A minibinder against a DUF488 protein of Agathobacter rectalis

The target was a DUF488 domain-containing protein from Agathobacter rectalis. Its site comprised one face of a helix, several neighbouring loops and the C-terminal tail. All structures and binding outcomes described here were computed rather than measured.

Target sequence: MALKEIKTGYFAKTKVYSDNGYRPYSISRITPKGCKCGEIKDLAPSWELLKGYKNGMITSGDYTSKYWQMLSSKDVEILLKEKLITLTPEEKGIVLLCYEKNPEDCHRSILASYCNQKFNMKIEEYDLQKDKNINKDEDKDEYEQIELDL

Starting binder, 93 residues in four helices: DDLFMEVFFEFIERQLQYFDEKDYEVFQKFLWNYKDDFDEVKDEEEFRRKAEEAFRNFEEKLRNFDPKDREKLRRAMRRFLNELLRAFREARQ

Predicted structure:
């Protein structure tokens, strides 16, 4: 049996991942409508923790520490390996998804580091630049107001 | 090549900080209901017409939400539609 991979990614590219042989799983508490993916909610941070990080009430260091602590209280290796054994021979692996485009802004990078350190896994962000049909998003969404007559 | 989905996922991510979990789930599903309204839009004039229609429909449905949340939701919808328009214009290049 070929070894199955675990990647990280984000919801907006779910179709790219699945088209390339990676079964998608949300690791967020709320999976957006329209995302065709499974869920591993035990790997999601609490909403309060996520919101506190997003609104600046806690530091990125505090966020990382608290999320890491949550992971240490769970059977993370089992949760991930249970998904891997369900894959078809044609599937290359799974991809773990959250909202943020930049993995460094998201708990998925913390999860990857945790698993790589604790279980000697090779979890890394999906390399979108090597795959076809990748639309690179610019960081200029601070656009001018486009006035709709509303 | 699903313009709506690209804008939607990025937009919803930025909204997380403004909502409690339950409200966020309701809001993102509510916003998703407008996906089909923008299918096969040919030009900017048609886009603007559909956006205005979607906004009016959205405003009618705001009455189903807690009054204290209505202005936040209205602003979020207006911002979303503006981001869609910008993305539509950029895709036409």

Each candidate was made from the baseline, the best design up to that point, and compared with it.

With Asp20 changed to Ala in the loop after helix 1, the modelled binder was seemingly much weaker. The aspartate had only grazed the target's Trp47 and Lys51, yet the variant could not be placed reliably. Such slight contacts did not explain the loss; aspartate often caps helices, and may have steadied the start of helix 2.

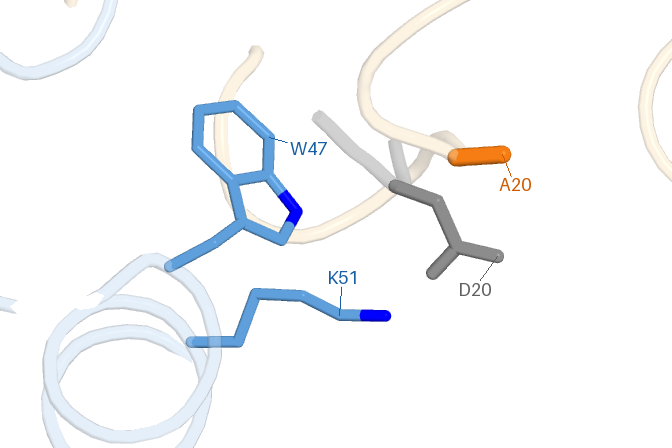
Asp20 to Ala beside target Trp47 and Lys51, with the old side chain gray, the new one orange and target residues blue. In every panel, a dashed line is a polar contact in that particular model; the discussion ignores those that don't recur across predictions.

The Trp32 to Tyr variant, altered in helix 2, was predicted to be the stronger binder and became the baseline. Both rings lay against the target's Lys33 and Gly34. Glycine leaves backbone exposed for a flat side chain to cover, and the smaller ring perhaps fitted there more easily.

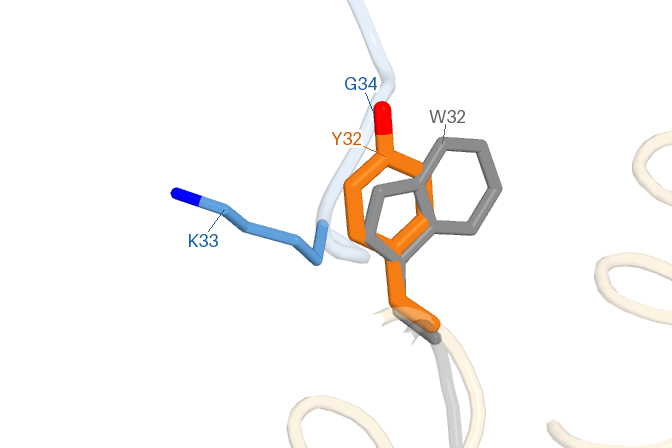
Trp32 to Tyr beside target Lys33 and Gly34.

Glu10 to Asn in helix 1, together with Glu25 to Tyr in helix 2, pushed predicted binding sharply downward. Position 10 had no lasting target contact in either form, and position 25 kept its contact with the target's Ile30. The contacts offered no explanation, and neither substitution could be blamed alone.

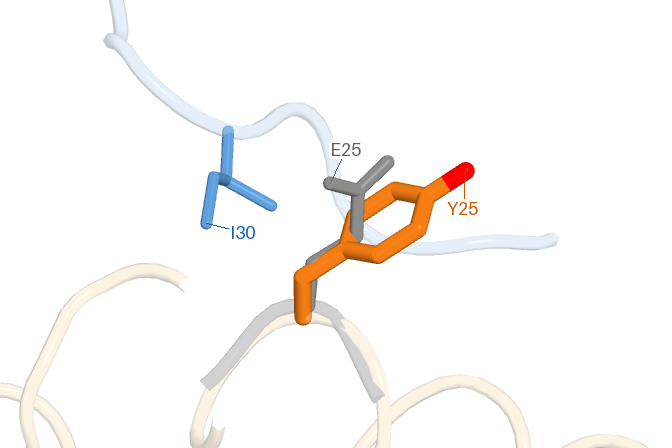
Glu25 to Tyr beside target Ile30.

Computed affinity after Glu13 to Leu, in helix 1, stood far below that of the baseline. The glutamate had formed a salt bridge with the target's Lys54 and rested against Tyr99 and Glu100, despite sharing the latter's charge. Leucine gave no dependable model of the complex, possibly because a bulky, branched hydrocarbon suited this charged spot poorly.

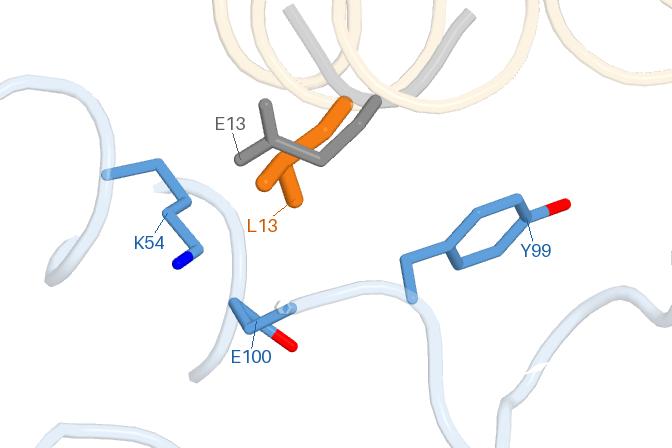
Glu13 to Leu among target Lys54, Tyr99 and Glu100.

With Tyr18 to Phe in the loop and Phe47 to Ile in helix 3, the predicted interaction was essentially unaffected, and the baseline stayed. Either ring at position 18 only brushed the target's Lys51. Binder positions 47, 48 and 85 lost their packing against the target's Leu148, and Phe55 left Leu150. A new salt bridge from the binder's Asp20 to Lys51 may have compensated.

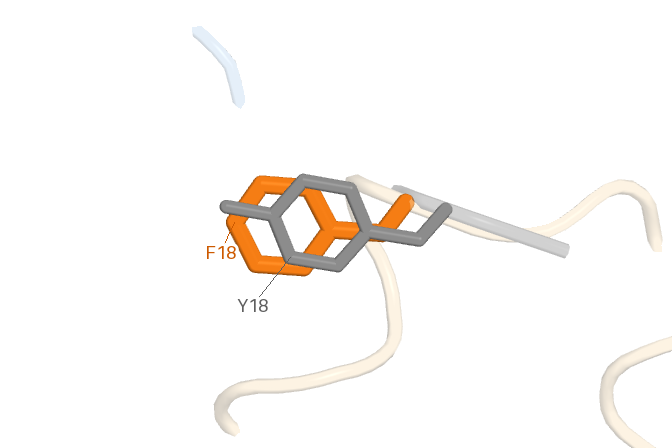
Tyr18 to Phe, with the old binder laid onto the new pose and no target residue near enough to draw.

Phe9 to Glu, in helix 1, left a large predicted advantage with the baseline. The phenylalanine had nestled among the target's Phe11, Ala12, Pro32 and Cys35, whereas the variant found no convincing pose. A carboxylate would probably have given up its water in this nonpolar patch without gaining a partner.

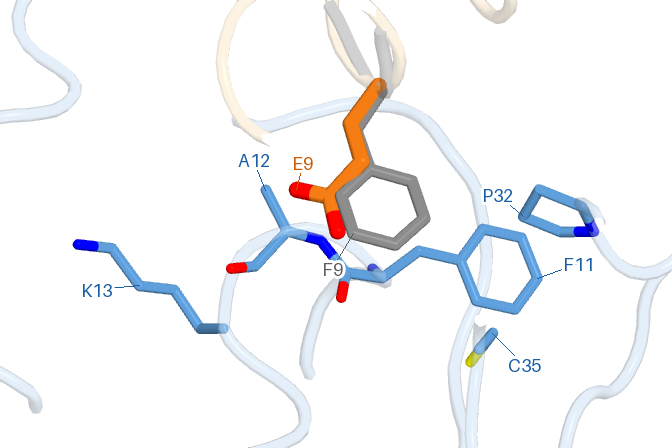
Phe9 to Glu, laid onto the earlier pose, near target Phe11, Ala12, Lys13, Pro32 and Cys35.

Modelled with both Ile12 to Leu and Glu13 to Ala in helix 1, the binder was seemingly stronger, and it became the baseline. Both new residues touched the target's Tyr99. Position 12 lost Pro32, position 13 lost Lys54 and Glu100, and the binder's Gln17 left Asn55. The Lys54 salt bridge was therefore dispensable in this pairing. Alanine may have relieved repulsion from Glu100 without the bulk of leucine at that position, and both new residues favor helices, but their contributions could not be separated.

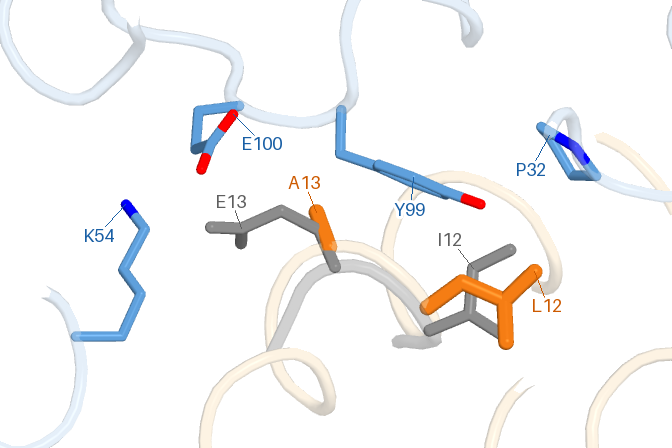
Ile12 to Leu and Glu13 to Ala near target Pro32, Lys54, Tyr99 and Glu100.

The Arg78 to Trp variant, altered in helix 4, was expected to be the weaker binder. Arginine had lain against the target's terminal Leu150 and hydrogen-bonded to its backbone. Tryptophan kept no steady contact, and the binder's Arg48 and Leu85 lost their packing on Leu148. A flexible, positive side chain apparently held this acidic tail better than a rigid ring.

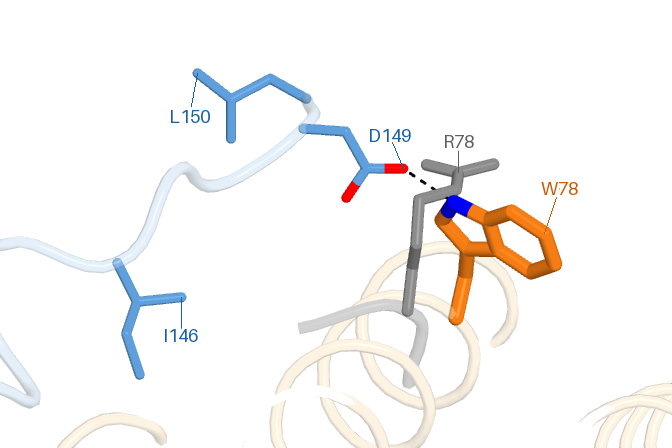
Arg78 to Trp near target Ile146, Asp149 and Leu150.

Leu16 to Ile in the loop, with Tyr24 to Leu in helix 2, drove predicted binding far down. Position 16 kept the target's Tyr99 but lost Trp47 and Leu50, while position 24 kept Ile30 but lost Trp47 and Tyr99. The backbone hydrogen bond from the binder's Phe19 to Trp47 also disappeared, although Arg79 gained a salt bridge with the target's Glu144. Both replacements were hydrophobic, so the packing around Trp47 seemed to depend on shape at one or both positions.

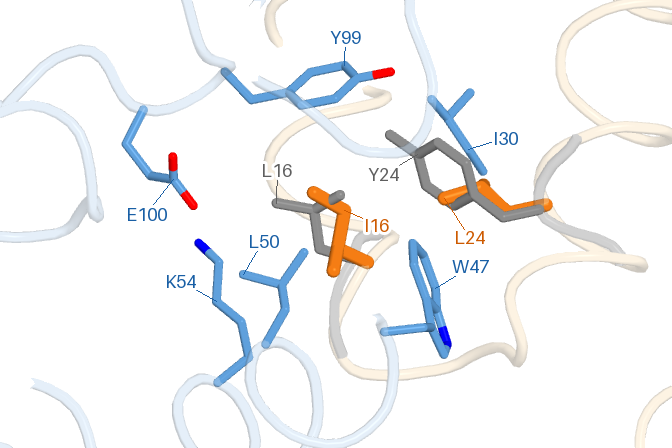
Leu16 to Ile and Tyr24 to Leu near target Ile30, Trp47, Leu50, Lys54, Tyr99 and Glu100.

After Tyr32 to Glu in helix 2 and Arg89 to Tyr in helix 4, computed affinity stood well below the baseline's. No trustworthy pose emerged. Tyr32 had covered the target's Lys33 and Gly34, while Arg89 had made no persistent contact. Losing the ring was thus the likelier cause, though it was not tested alone.

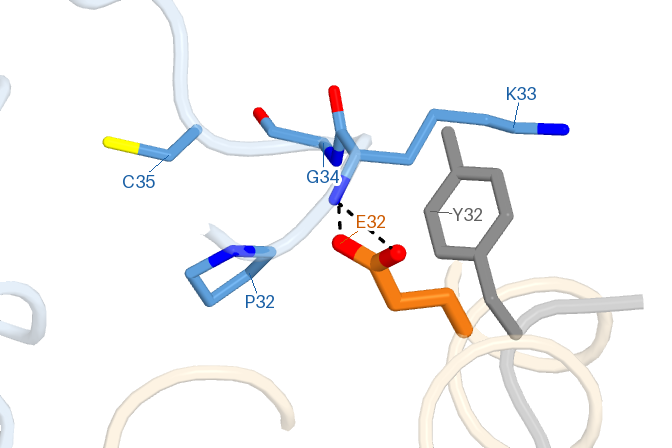
Tyr32 to Glu beside target Pro32, Lys33, Gly34 and Cys35.

The predicted interaction benefited from Tyr24 to Phe in helix 2, and this candidate became the baseline. The ring retained its contacts with the target's Ile30, Trp47 and Tyr99, and the binder's distant Glu90 gained a salt bridge with the target's Lys140. Removing the hydroxyl plausibly avoided burying a polar group while preserving the aromatic reach that leucine had lacked.

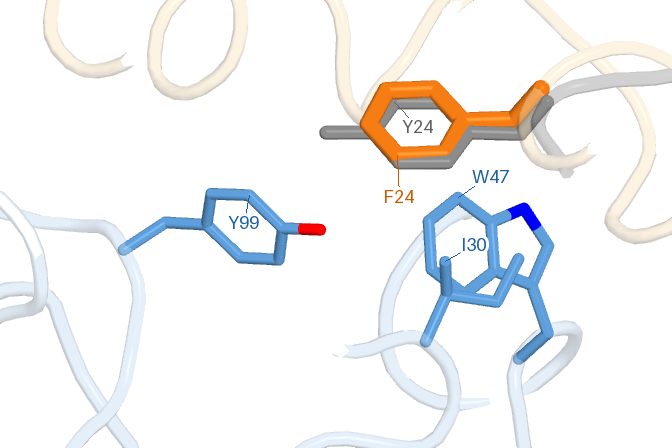
Tyr24 to Phe among target Ile30, Trp47 and Tyr99.

For Leu81 to Arg, in helix 4, the predicted advantage lay with the baseline. Leucine had packed against the target's Leu150. Arginine did not, and the binder's Phe55 and Arg78 lost hold of that residue too. Positive charge had served at position 78, but here it probably spoiled a nonpolar seat for the tail.

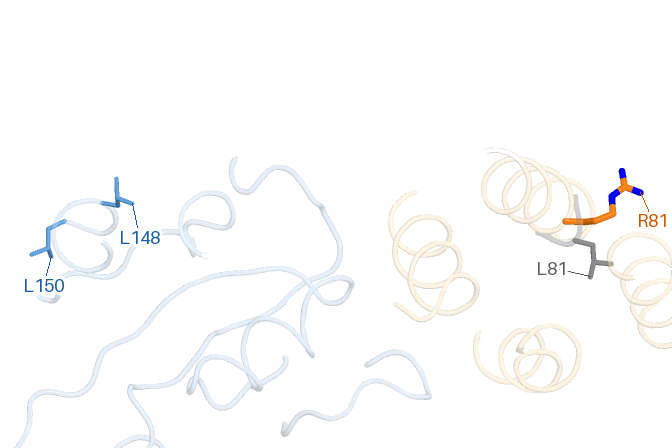
Leu81 to Arg near target Leu148 and Leu150.

Carrying Tyr32 to Gln in helix 2 and Arg48 to Gln in helix 3, the modelled binder was seemingly far weaker. Gln32 hydrogen-bonded to the backbone of the target's Lys33 but left Gly34 uncovered. Position 48 traded a backbone hydrogen bond with Glu147 for one with Asp149 and lost its packing on Leu148. The binder's Met5, Phe9 and Leu16 also lost Gly34, Cys35 and Tyr99, respectively. The new hydrogen bonds apparently could not replace the lost packing, though either substitution might have been responsible.

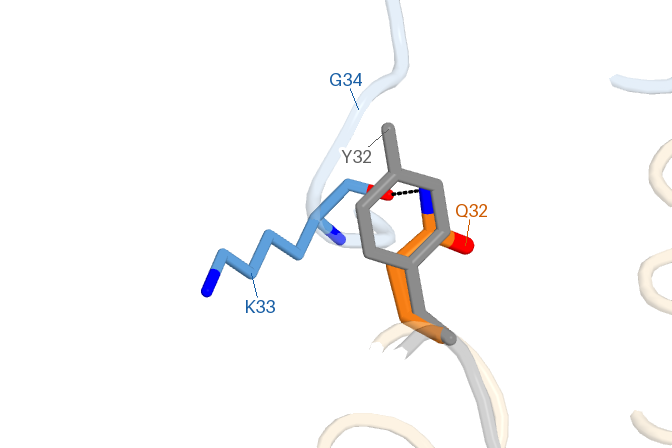
Tyr32 to Gln beside target Lys33 and Gly34.

The Gln17 to Glu variant, altered in the loop, was predicted to be neither stronger nor weaker and was not retained. Glutamate still touched the target's Lys54 and added Asn55, but formed no salt bridge, while the binder's Arg86 lost contact with the target's Ile146. A nearby opposite charge did not guarantee a gain.

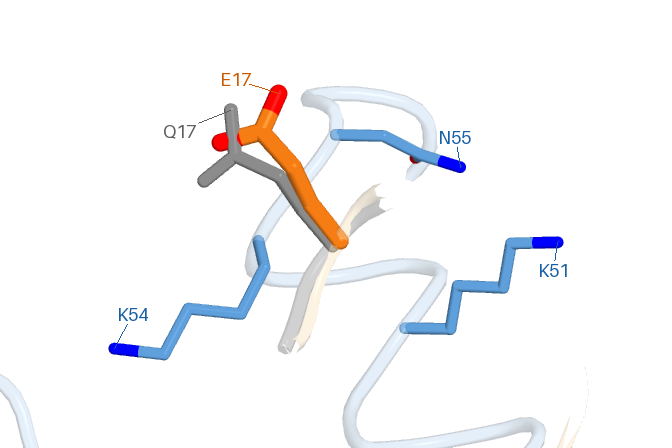
Gln17 to Glu near target Lys51, Lys54 and Asn55.

Phe19 to Val, in the same loop, pushed predicted binding downward. Its backbone hydrogen bond to the target's Trp47 survived, but the binder's Glu21, Gln28 and Arg78 lost packing against Arg29, Ile30 and Leu150, respectively. These scattered losses suggested that the ring supported the binder's own shape.

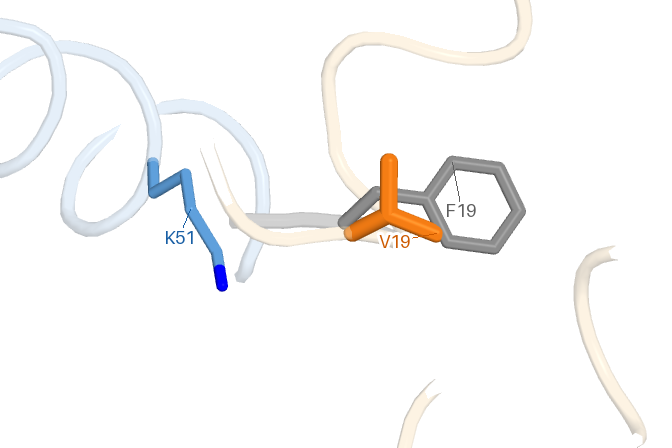
Phe19 to Val near target Lys51.

The best design carried Ile12 to Leu, Glu13 to Ala, Tyr24 to Phe and Trp32 to Tyr. Its interface was modelled with confidence, and it was predicted to bind far better than the starting design.

Final sequence: DDLFMEVFFEFLARQLQYFDEKDFEVFQKFLYNYKDDFDEVKDEEEFRRKAEEAFRNFEEKLRNFDPKDREKLRRAMRRFLNELLRAFREARQ

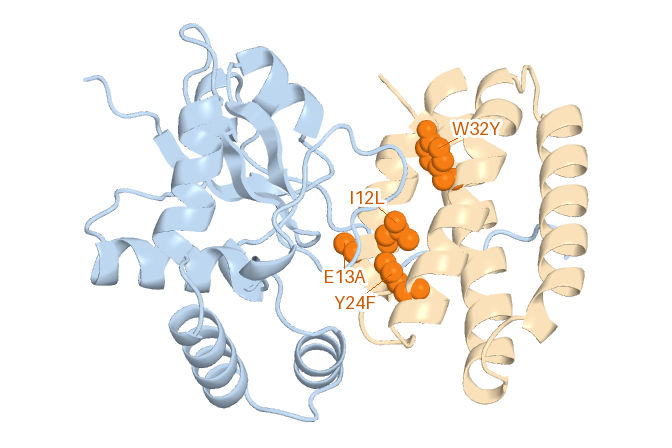
The final complex, with the target pale blue, the binder pale orange and the substituted side chains as orange spheres.

The predictions favored three aromatic binder residues: Phe9 in the patch around the target's Phe11 and Pro32, Phe24 among Ile30, Trp47 and Tyr99, and Tyr32 over Lys33 and Gly34. Toward Tyr99, they favored Leu12 paired with a small Ala13. The best design also kept Leu16 against Trp47 and a salt bridge from Glu21 to the target's Arg29. The target's tail was best held by nonpolar residues, including Leu81, with Arg78 and Arg48 bonding to its backbone. The predictions argued against charge at positions 9 and 81, leucine at 13 and tryptophan at 78, and less conclusively against giving up the rings at 24 and 32. They also favored keeping Asp20 and Phe19, whose side chains mattered despite little direct contact with the target.